The target is tryptophanase from Mycobacteriaceae, possibly a single domain of it, with this sequence: MSATTEHQIAWELADALNQHLTVEDRAVVYMNLGSAHHSAAIRRLLHVALRAQVGLSASILDQLQVWCRVCRREDDFAPLLARLRQPTSSRGLPRPGGVSRGMP

The starting binder is a nanobody, numbered sequentially along its chain: EVQLVESGGGLVQAGESLRLSCAASGSISSILAMGWYRQPPGKQREGVAAIHILGSAEYAESVKGRFAISKANAKNTVYLQMNSLRPEDTAVYYCKVYTLYGNYWGQGTQVTVSS

The predicted pose of the binder on its target:
């Protein structure tokens, strides 16, 4: 499997999370993609996955980890990736009657 | 809703060129980007090229230098110029638009490159 480039990861992640994007999310994500700010688009998309409690596949998470190493983004993204590798039920469980933690 | 109509596919010989067109209609003011995907025989659909409303373009590595995406804003139409075609470019090519409210696919157009 060929190495996944930053822009390929960004577009694939946007497609995978499409049904969870609000209008505001879509504006932020696609405008950053159009401005070649792919890491900013990826950051927003990872926060969408956390907010919506969406499980990303191990394959996607592994690709993101490789991307972080190749592009030297580990300091920026390691905490987000660690949260995303946890089961969705343990990502800052909401209290009964509450909403999920932490809109970006 | 956005409706997409692709055209320009066909049968060509290796080394020749084709130009695909995709015209968008409907709720077009919300379009943020347009692009092309392709599905080769027996394989999964893959991205080919995309162009943002401000004009920046991105390409799959396999087509860089051979394919060019462009748009005519007055016509809400995106084009894919495909030069130096190879048999492995044989696929159904799909237009896709990315909007504030959702993404939409065209019907697909067949491109066949014989050796």
């Amino acid at each position: 499997m060929s190495a996944t480039t930053e822009h390929q990861i960004a577009w694939e992640l946007a497609d995978a999370l499409n049904q969870h994007l609000t209008v505001e999310d879509r504006a932020v994500v696609y405008m950053n993609l159009g401005s070649a700010h792919h890491s900013a688009a990826i950051r927003r998309l990872l926060h969408v996955a956390l907010r919506a409690q969406v499980g990303l596949s191990a394959s996607i998470l592994d690709q993101l980890q490789v991307w972080c190493r190749v592009c030297r983004r580990e300091d920026d993204f390691a905490p987000l990736l660690a949260r995303l590798r946890q089961p969705t039920s343990s990502r800052g469980l909401p209290r009964p009657g509450g909403v999920s933690r932490g809109m970006p | 809703e956005v409706q997409l109509v692709e055209s320009g596919g066909g049968l060509v010989q290796a080394g020749e060129s084709l130009r695909l067109s995709c015209a968008a209609s409907g709720s077009i003011s919300s379009i943020l980007a347009m692009g092309w995907y392709r599905q080769p025989p027996g394989k999964q659909r893959e991205g080919v090229a995309a162009i943002h409303i401000l004009g920046s373009a991105e390409y799959a590595e396999s087509v860089k230098g051979r394919f060019a995406i462009s748009k005519a804003n007055a016509k809400n139409t995106v084009y894919l110029q495909m030069n130096s075609l190879r048999p492995e470019d044989t696929a159904v090519y799909y237009c896709k638009v990315y909007t504030l409210y959702g993404n939409y696919w065209g019907q697909g157009t067949q491109v066949t490159v014989s050796s």

Every structure and binding effect described here is predicted by computation, not measured.

The first variant carries Ala57Thr in the binder's CDR2. The starting design serves as the template, the best design so far, and has no reliable placement on the target, so Ala57 has no assignable contacts. For this variant, the interface is predicted to bind about as well as before. Its placement is equally uncertain, and the template stays.

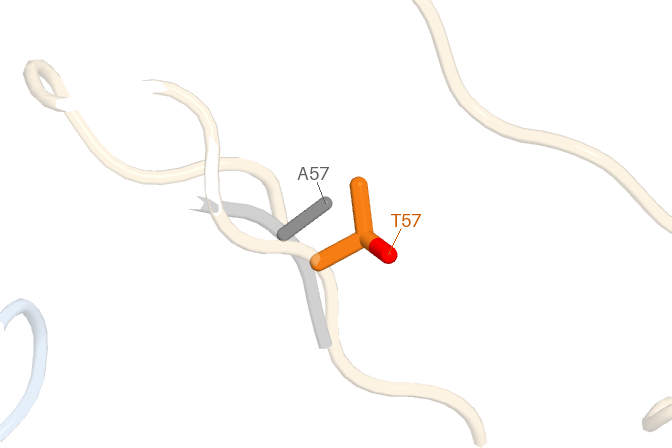
Ala57Thr, with the old side chain gray and the new one orange; target residues, blue in these close-ups, are too distant to be drawn here. Each close-up shows one of several predicted models, with close polar atoms joined by dashes; the text follows the consensus of the predictions, so the two can differ.

Tyr98Phe and Asn103Gly together remove a hydroxyl and an amide side chain from CDR3, where contacts are likewise undefined. With these substitutions, the predicted interaction is undermined. No dependable pose emerges, and neither change can be blamed individually.

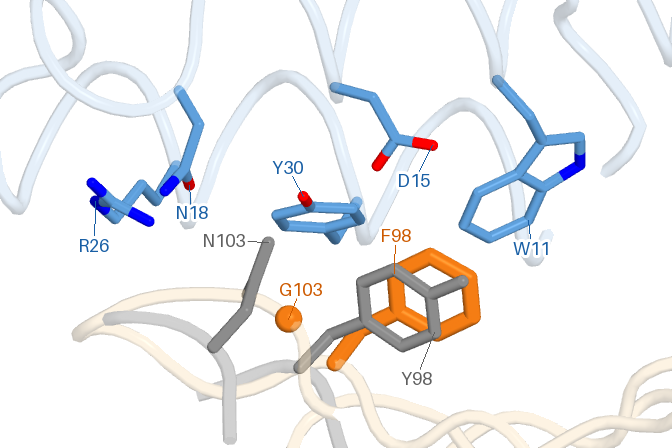
Tyr98Phe and Asn103Gly, with target Trp11, Asp15, Asn18, Arg26 and Tyr30.

Asn103Arg puts a long, positively charged side chain at one of those CDR3 positions. When assessed, the variant is predicted to bind less strongly than the template. It too lacks a settled pose, so no particular contact explains the loss.

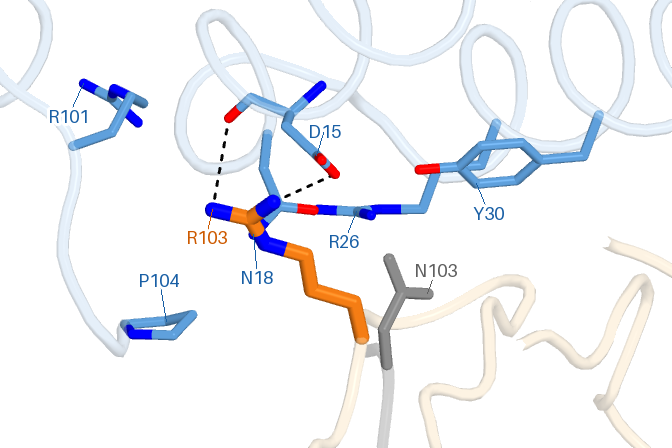
Asn103Arg, with target Asp15, Asn18, Arg26, Tyr30, Arg101 and Pro104.

Thr99Asp introduces a negative charge in CDR3, replacing a threonine with no established partner. The predicted change in binding is a decrease. The orientation on the target remains unresolved, and the substitution is dropped.

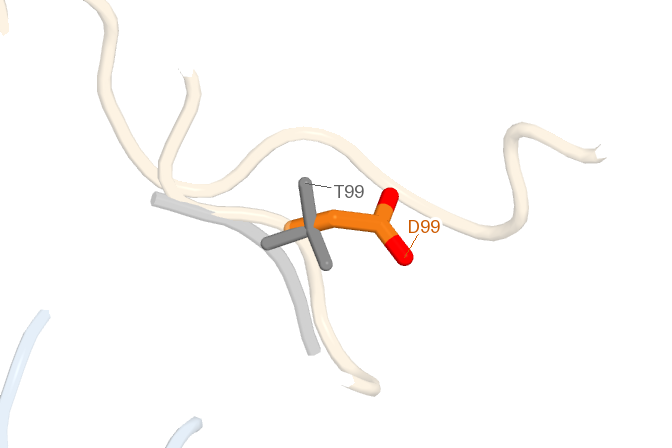
Thr99Asp, with no target residue near enough to draw.

Glu58Ser in CDR2 is paired with Tyr98Asn in CDR3, exchanging two residues of undefined contacts for smaller polar ones. For this variant, the modelled interface binds worse. Without a trustworthy pose or either substitution alone, the cause stays open.

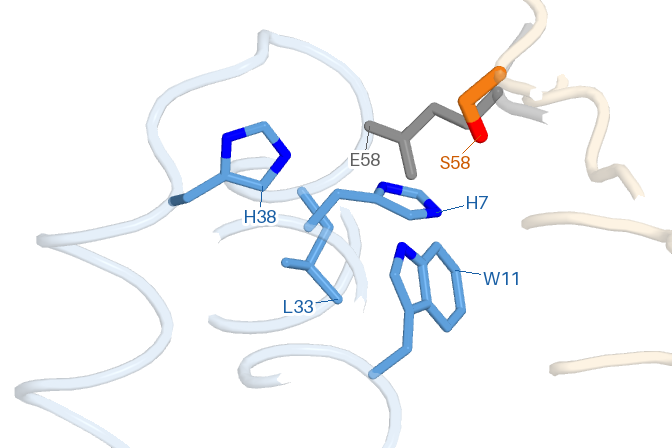
Glu58Ser, with target His7, Trp11, Leu33 and His38.

Thr99Ile keeps the branched shape of the CDR3 threonine, still without known contacts, but makes it nonpolar. This substitution is predicted to weaken the interaction, again with no clear pose. Neither a charged nor a hydrophobic replacement improves on Thr99 in this template.

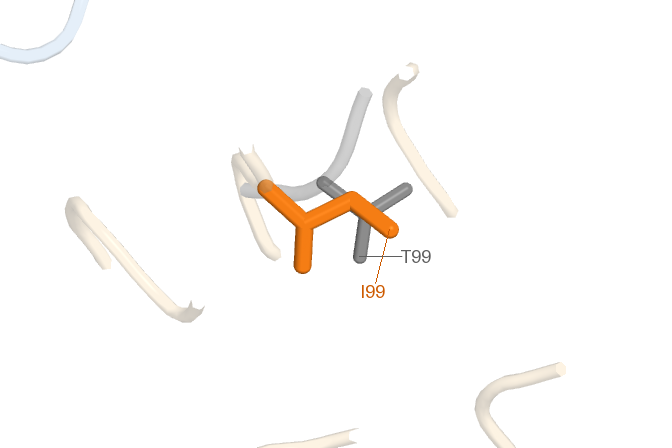
Thr99Ile, with no target residue within drawing range.

Ser56Arg replaces a short CDR2 side chain, which has no defined partner, with a long cationic one. The variant is predicted to bind more strongly than the template and takes its place. A credible pose now appears, in which Arg56 hydrogen-bonds to the backbone of target Leu33 and packs against target Ala36. Arginine combines reach with several hydrogen-bond donors, which probably suits the backbone carbonyls exposed where this target helix ends.

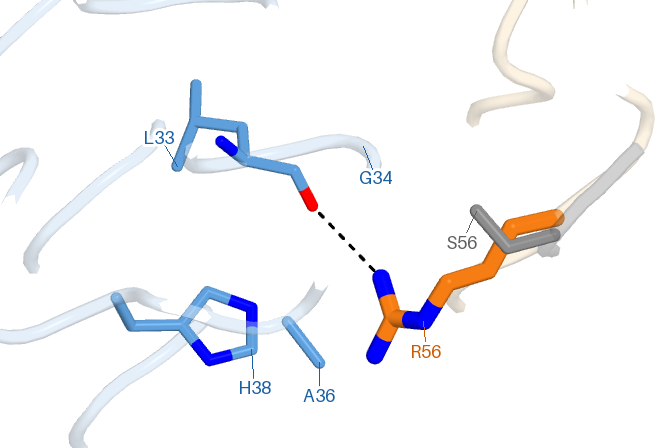
Ser56Arg, with target Leu33, Gly34, Ala36 and His38.

Arg56Tyr substitutes an aromatic ring for the arginine that contacts target Leu33 and Ala36. The computed change in binding is a large decrease, and the pose becomes unreliable again. Since neither serine nor tyrosine supports a defined complex, bulk alone seems insufficient, and arginine's flexible reach and donor groups are the likelier explanation. Arg56 stays.

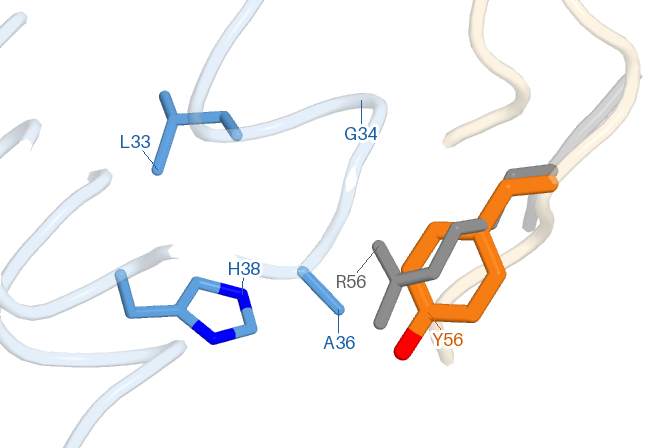
Arg56Tyr, with target Leu33, Gly34, Ala36 and His38.

Ala57Thr is now made in the Arg56 template, where Ala57 has no consistent contact with the target. For this variant, the interface is predicted to bind essentially no differently. Thr57 also finds no steady partner. Nearby, binder His52 trades a hydrogen bond to the backbone of target Tyr30 for packing on Trp11 and Leu33, and binder Glu58 gains packing on Trp11. These rearrangements bring no net benefit, and Ala57 is retained.

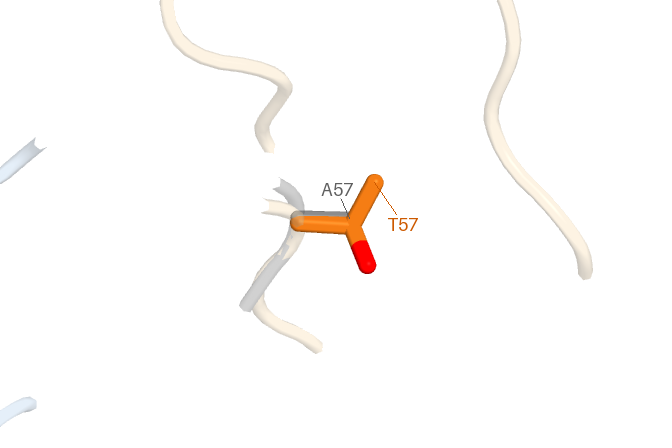
Ala57Thr in the Arg56 template, with no target residue close enough to show.

Leu100Ile alters the branching of a CDR3 residue that packs against target Val23 and Ala27 and hydrogen-bonds through its backbone to Arg26. As a result, the modelled interaction is undermined. Ile100 preserves the hydrogen bond but loses both packing contacts, and binder Ala50 no longer rests on target Trp11. Branching nearer the backbone probably keeps isoleucine from covering this small hydrophobic patch as leucine does.

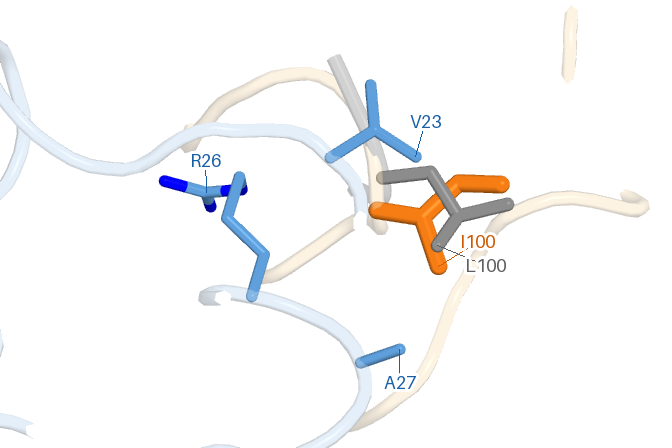
Leu100Ile, with target Val23, Arg26 and Ala27.

Tyr59Arg in CDR2 is combined with Tyr98Asn in CDR3. In the template, Tyr59 makes a backbone hydrogen bond to target His7, while Tyr98 lies against target Trp11 and Tyr30. The variant is predicted to bind far more strongly and becomes the new template.

Arg59 keeps the backbone bond, and Asn98 both packs on and hydrogen-bonds to target Tyr30. Binder Ala60 and Glu61 now reach target Gln8, and binder His52 packs on Leu33. Hydrogen bonds from binder His52, Glu58 and Thr99 to target Tyr30, Trp11 and Arg26, respectively, are lost. The smaller residue at 98 may let the binder settle differently, though this pair alone cannot apportion the credit.

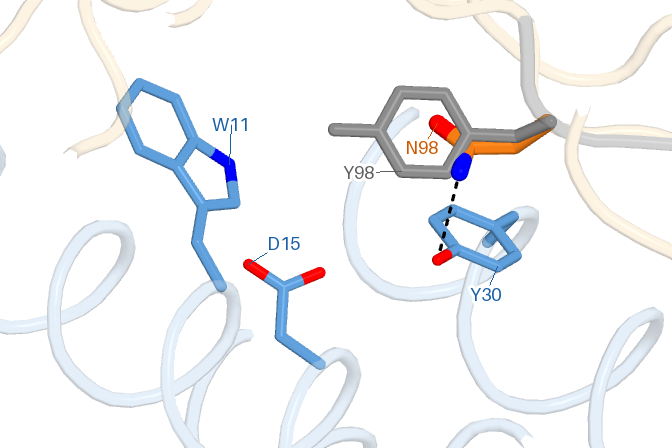
Tyr98Asn in the variant that also carries Tyr59Arg, with target Trp11, Asp15 and Tyr30.

Asn98Tyr reverses one of those substitutions, keeping Arg59 while removing the amide that bonds to target Tyr30. The predicted change in binding is a large decrease. Tyr98 again packs on Trp11 and Tyr30, and hydrogen bonds return at binder positions 58, 99 and 100. However, the contacts with target Gln8 disappear, as does the packing of binder Tyr37 on target Asp15.

This reversal shows that Asn98 matters in the present template, probably because a compact polar group fits beside Tyr30 better than a ring. Its earlier pairing with Glu58Ser, before Arg56 was present, fared worse, so its benefit appears to depend on context. Asn98 and Arg59 both carry forward.

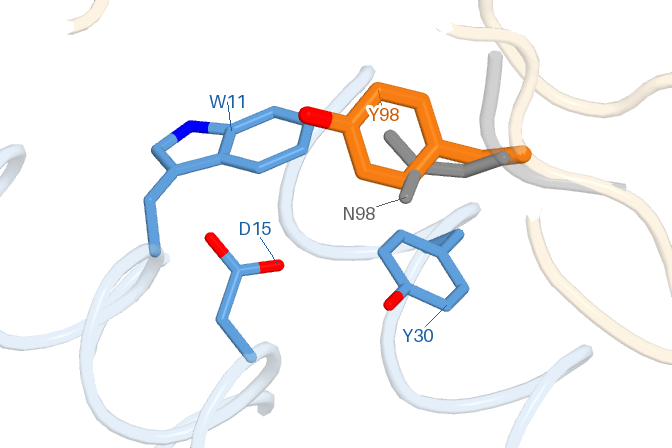
Asn98Tyr, with target Trp11, Asp15 and Tyr30.

Ala33Val enlarges a binder CDR1 residue that only grazes target Tyr30. For this variant, the interface is predicted to bind worse. Val33 packs on Trp11 and Tyr30, but the whole pose shifts. Binder Glu58 switches its hydrogen bond from target His38 to His7, and binder Asn98 and Thr99 gain contacts, while binder Tyr37 and Ala50 lose their packing on Asp15 and Trp11. The added bulk seems to improve local contact at the expense of the overall fit.

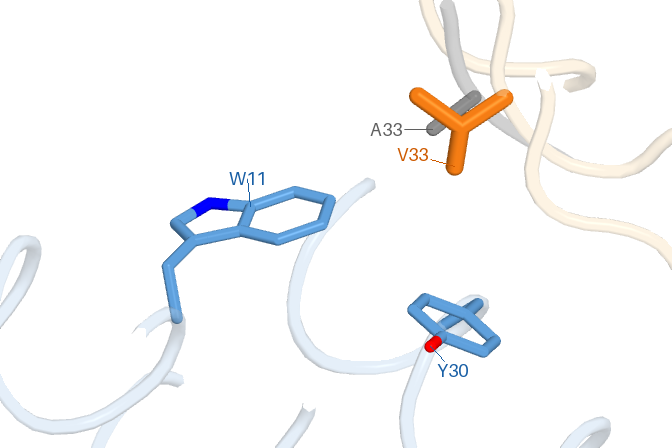
Binder Ala33Val, with target Trp11 and Tyr30.

Asn103Asp places a negative charge on a CDR3 residue that hydrogen-bonds to target Asn18 and Arg26. With this substitution, the predicted interaction is reinforced, and the variant becomes the template. Asp103 forms a salt bridge with Arg26, and the backbone of binder Thr99 regains its bond to that arginine. The attraction apparently outweighs repulsion from nearby target Asp15. A preference for negative charge here would also fit the earlier loss with Asn103Arg.

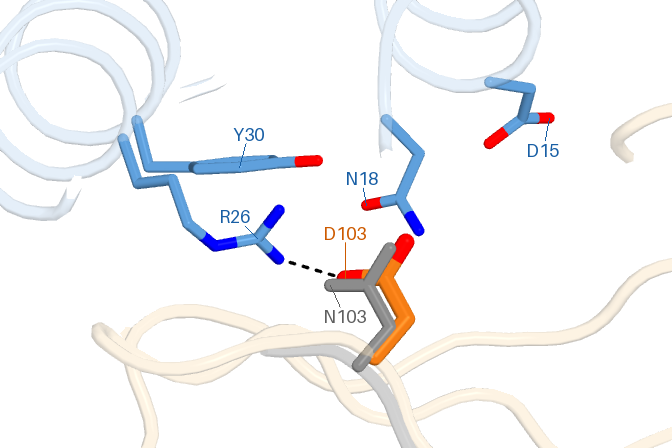
Asn103Asp, with target Asp15, Asn18, Arg26 and Tyr30.

Asn98Phe and Asp103Asn change the CDR3 residues that hydrogen-bond to target Tyr30 and pair with target Arg26, respectively. The variant is predicted to bind far less strongly than the template, and no reliable pose remains. Phenylalanine cannot supply the side-chain hydrogen bond, nor asparagine the salt bridge. Both losses plausibly contribute, although their shares cannot be separated.

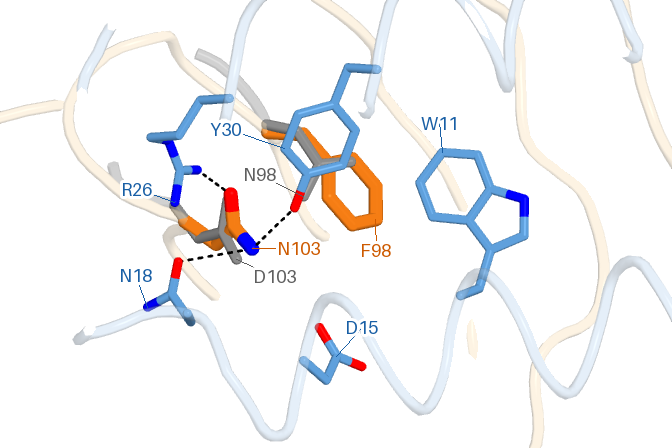
Asn98Phe and Asp103Asn, with target Trp11, Asp15, Asn18, Arg26 and Tyr30.

Lys96Leu puts a hydrocarbon side chain at the base of CDR3, where the lysine forms a salt bridge with target Asp15. The computed change in binding is a large decrease, and the binder's placement becomes uncertain. Leucine probably leaves the Asp15 carboxylate without a compensating charge, which may be especially costly with binder Asp103 close by. Lys96 is kept.

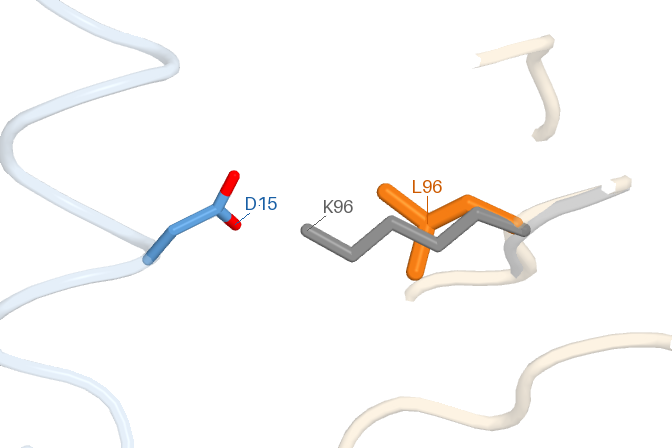
Lys96Leu laid onto the template's pose, with target Asp15.

Leu100Phe and Asp103Glu enlarge two CDR3 residues. Leu100 rests on target Val23 and Ala27, while Asp103 pairs with target Arg26 near Asp15. For this variant, the interface is predicted to bind far worse. Phe100 retains both packing partners, but Glu103 loses the salt bridge and lies against Asn18, still close to Asp15. The backbone bond from binder Thr99 to Arg26 also disappears. The longer acid may keep the repulsion without the attraction, though the phenylalanine could share responsibility.

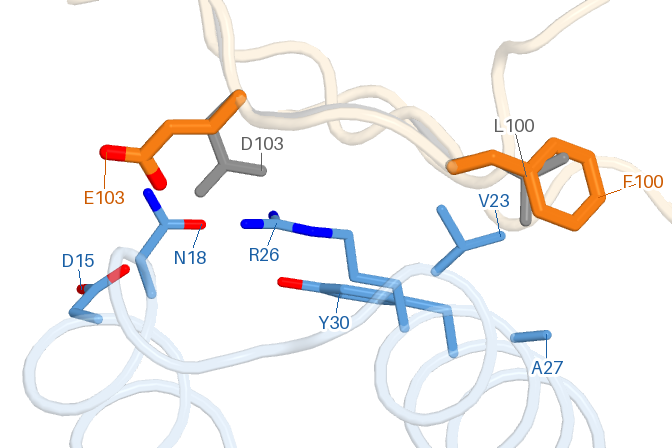
Leu100Phe and Asp103Glu, with target Asp15, Asn18, Val23, Arg26, Ala27 and Tyr30.

The best design overall carries Ser56Arg, Tyr59Arg, Tyr98Asn and Asn103Asp. It is predicted to bind far better than the starting nanobody, and its interface is modelled with moderate confidence.

Its sequence is: EVQLVESGGGLVQAGESLRLSCAASGSISSILAMGWYRQPPGKQREGVAAIHILGRAERAESVKGRFAISKANAKNTVYLQMNSLRPEDTAVYYCKVNTLYGDYWGQGTQVTVSS

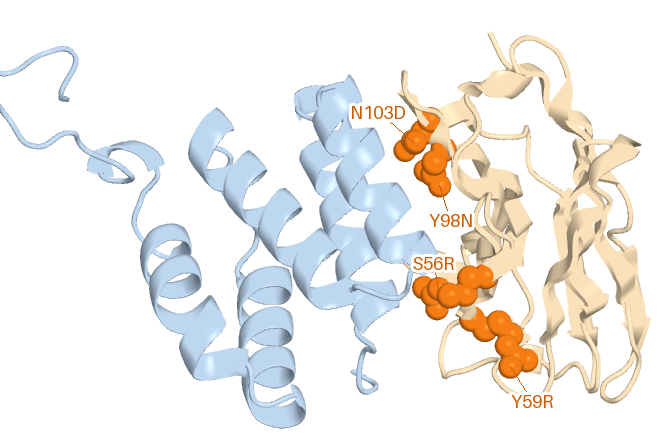
The final complex, with the target pale blue, the binder pale orange and the side chains that differ from the start as orange spheres.

Against this largely helical site, the predictions favor a few precisely placed polar side chains. Binder position 56 favors arginine, which reaches the backbone of target Leu33 and Gly34 and packs on Ala36. Position 98 favors a compact asparagine beside target Tyr30. Opposite charges are preferred at 96 and 103, with lysine facing target Asp15 and aspartate facing target Arg26. Leucine at 100 covers target Val23 and Ala27.

Around these, binder Leu32 packs on target Tyr30, Ala50 on Trp11, His52 on Leu33 and Gly34, and Tyr101 on Val23. Binder Tyr37 engages target Asp15, and binder Glu58 contacts His7 and His38. The backbones of binder residues 59, 61 and 99 bond to target His7, Gln8 and Arg26, respectively. The value of the Arg59 side chain itself remains untested, and binder position 57 accepts alanine or threonine about equally.

The predictions disfavor aromatic rings at binder positions 56 and 98, extra bulk at 33, isoleucine at 100, loss of the positive charge at 96, and enlargement of 100 and 103 together. On this target, they reward side chains whose length, shape and charge match a specific partner over those that merely add contact.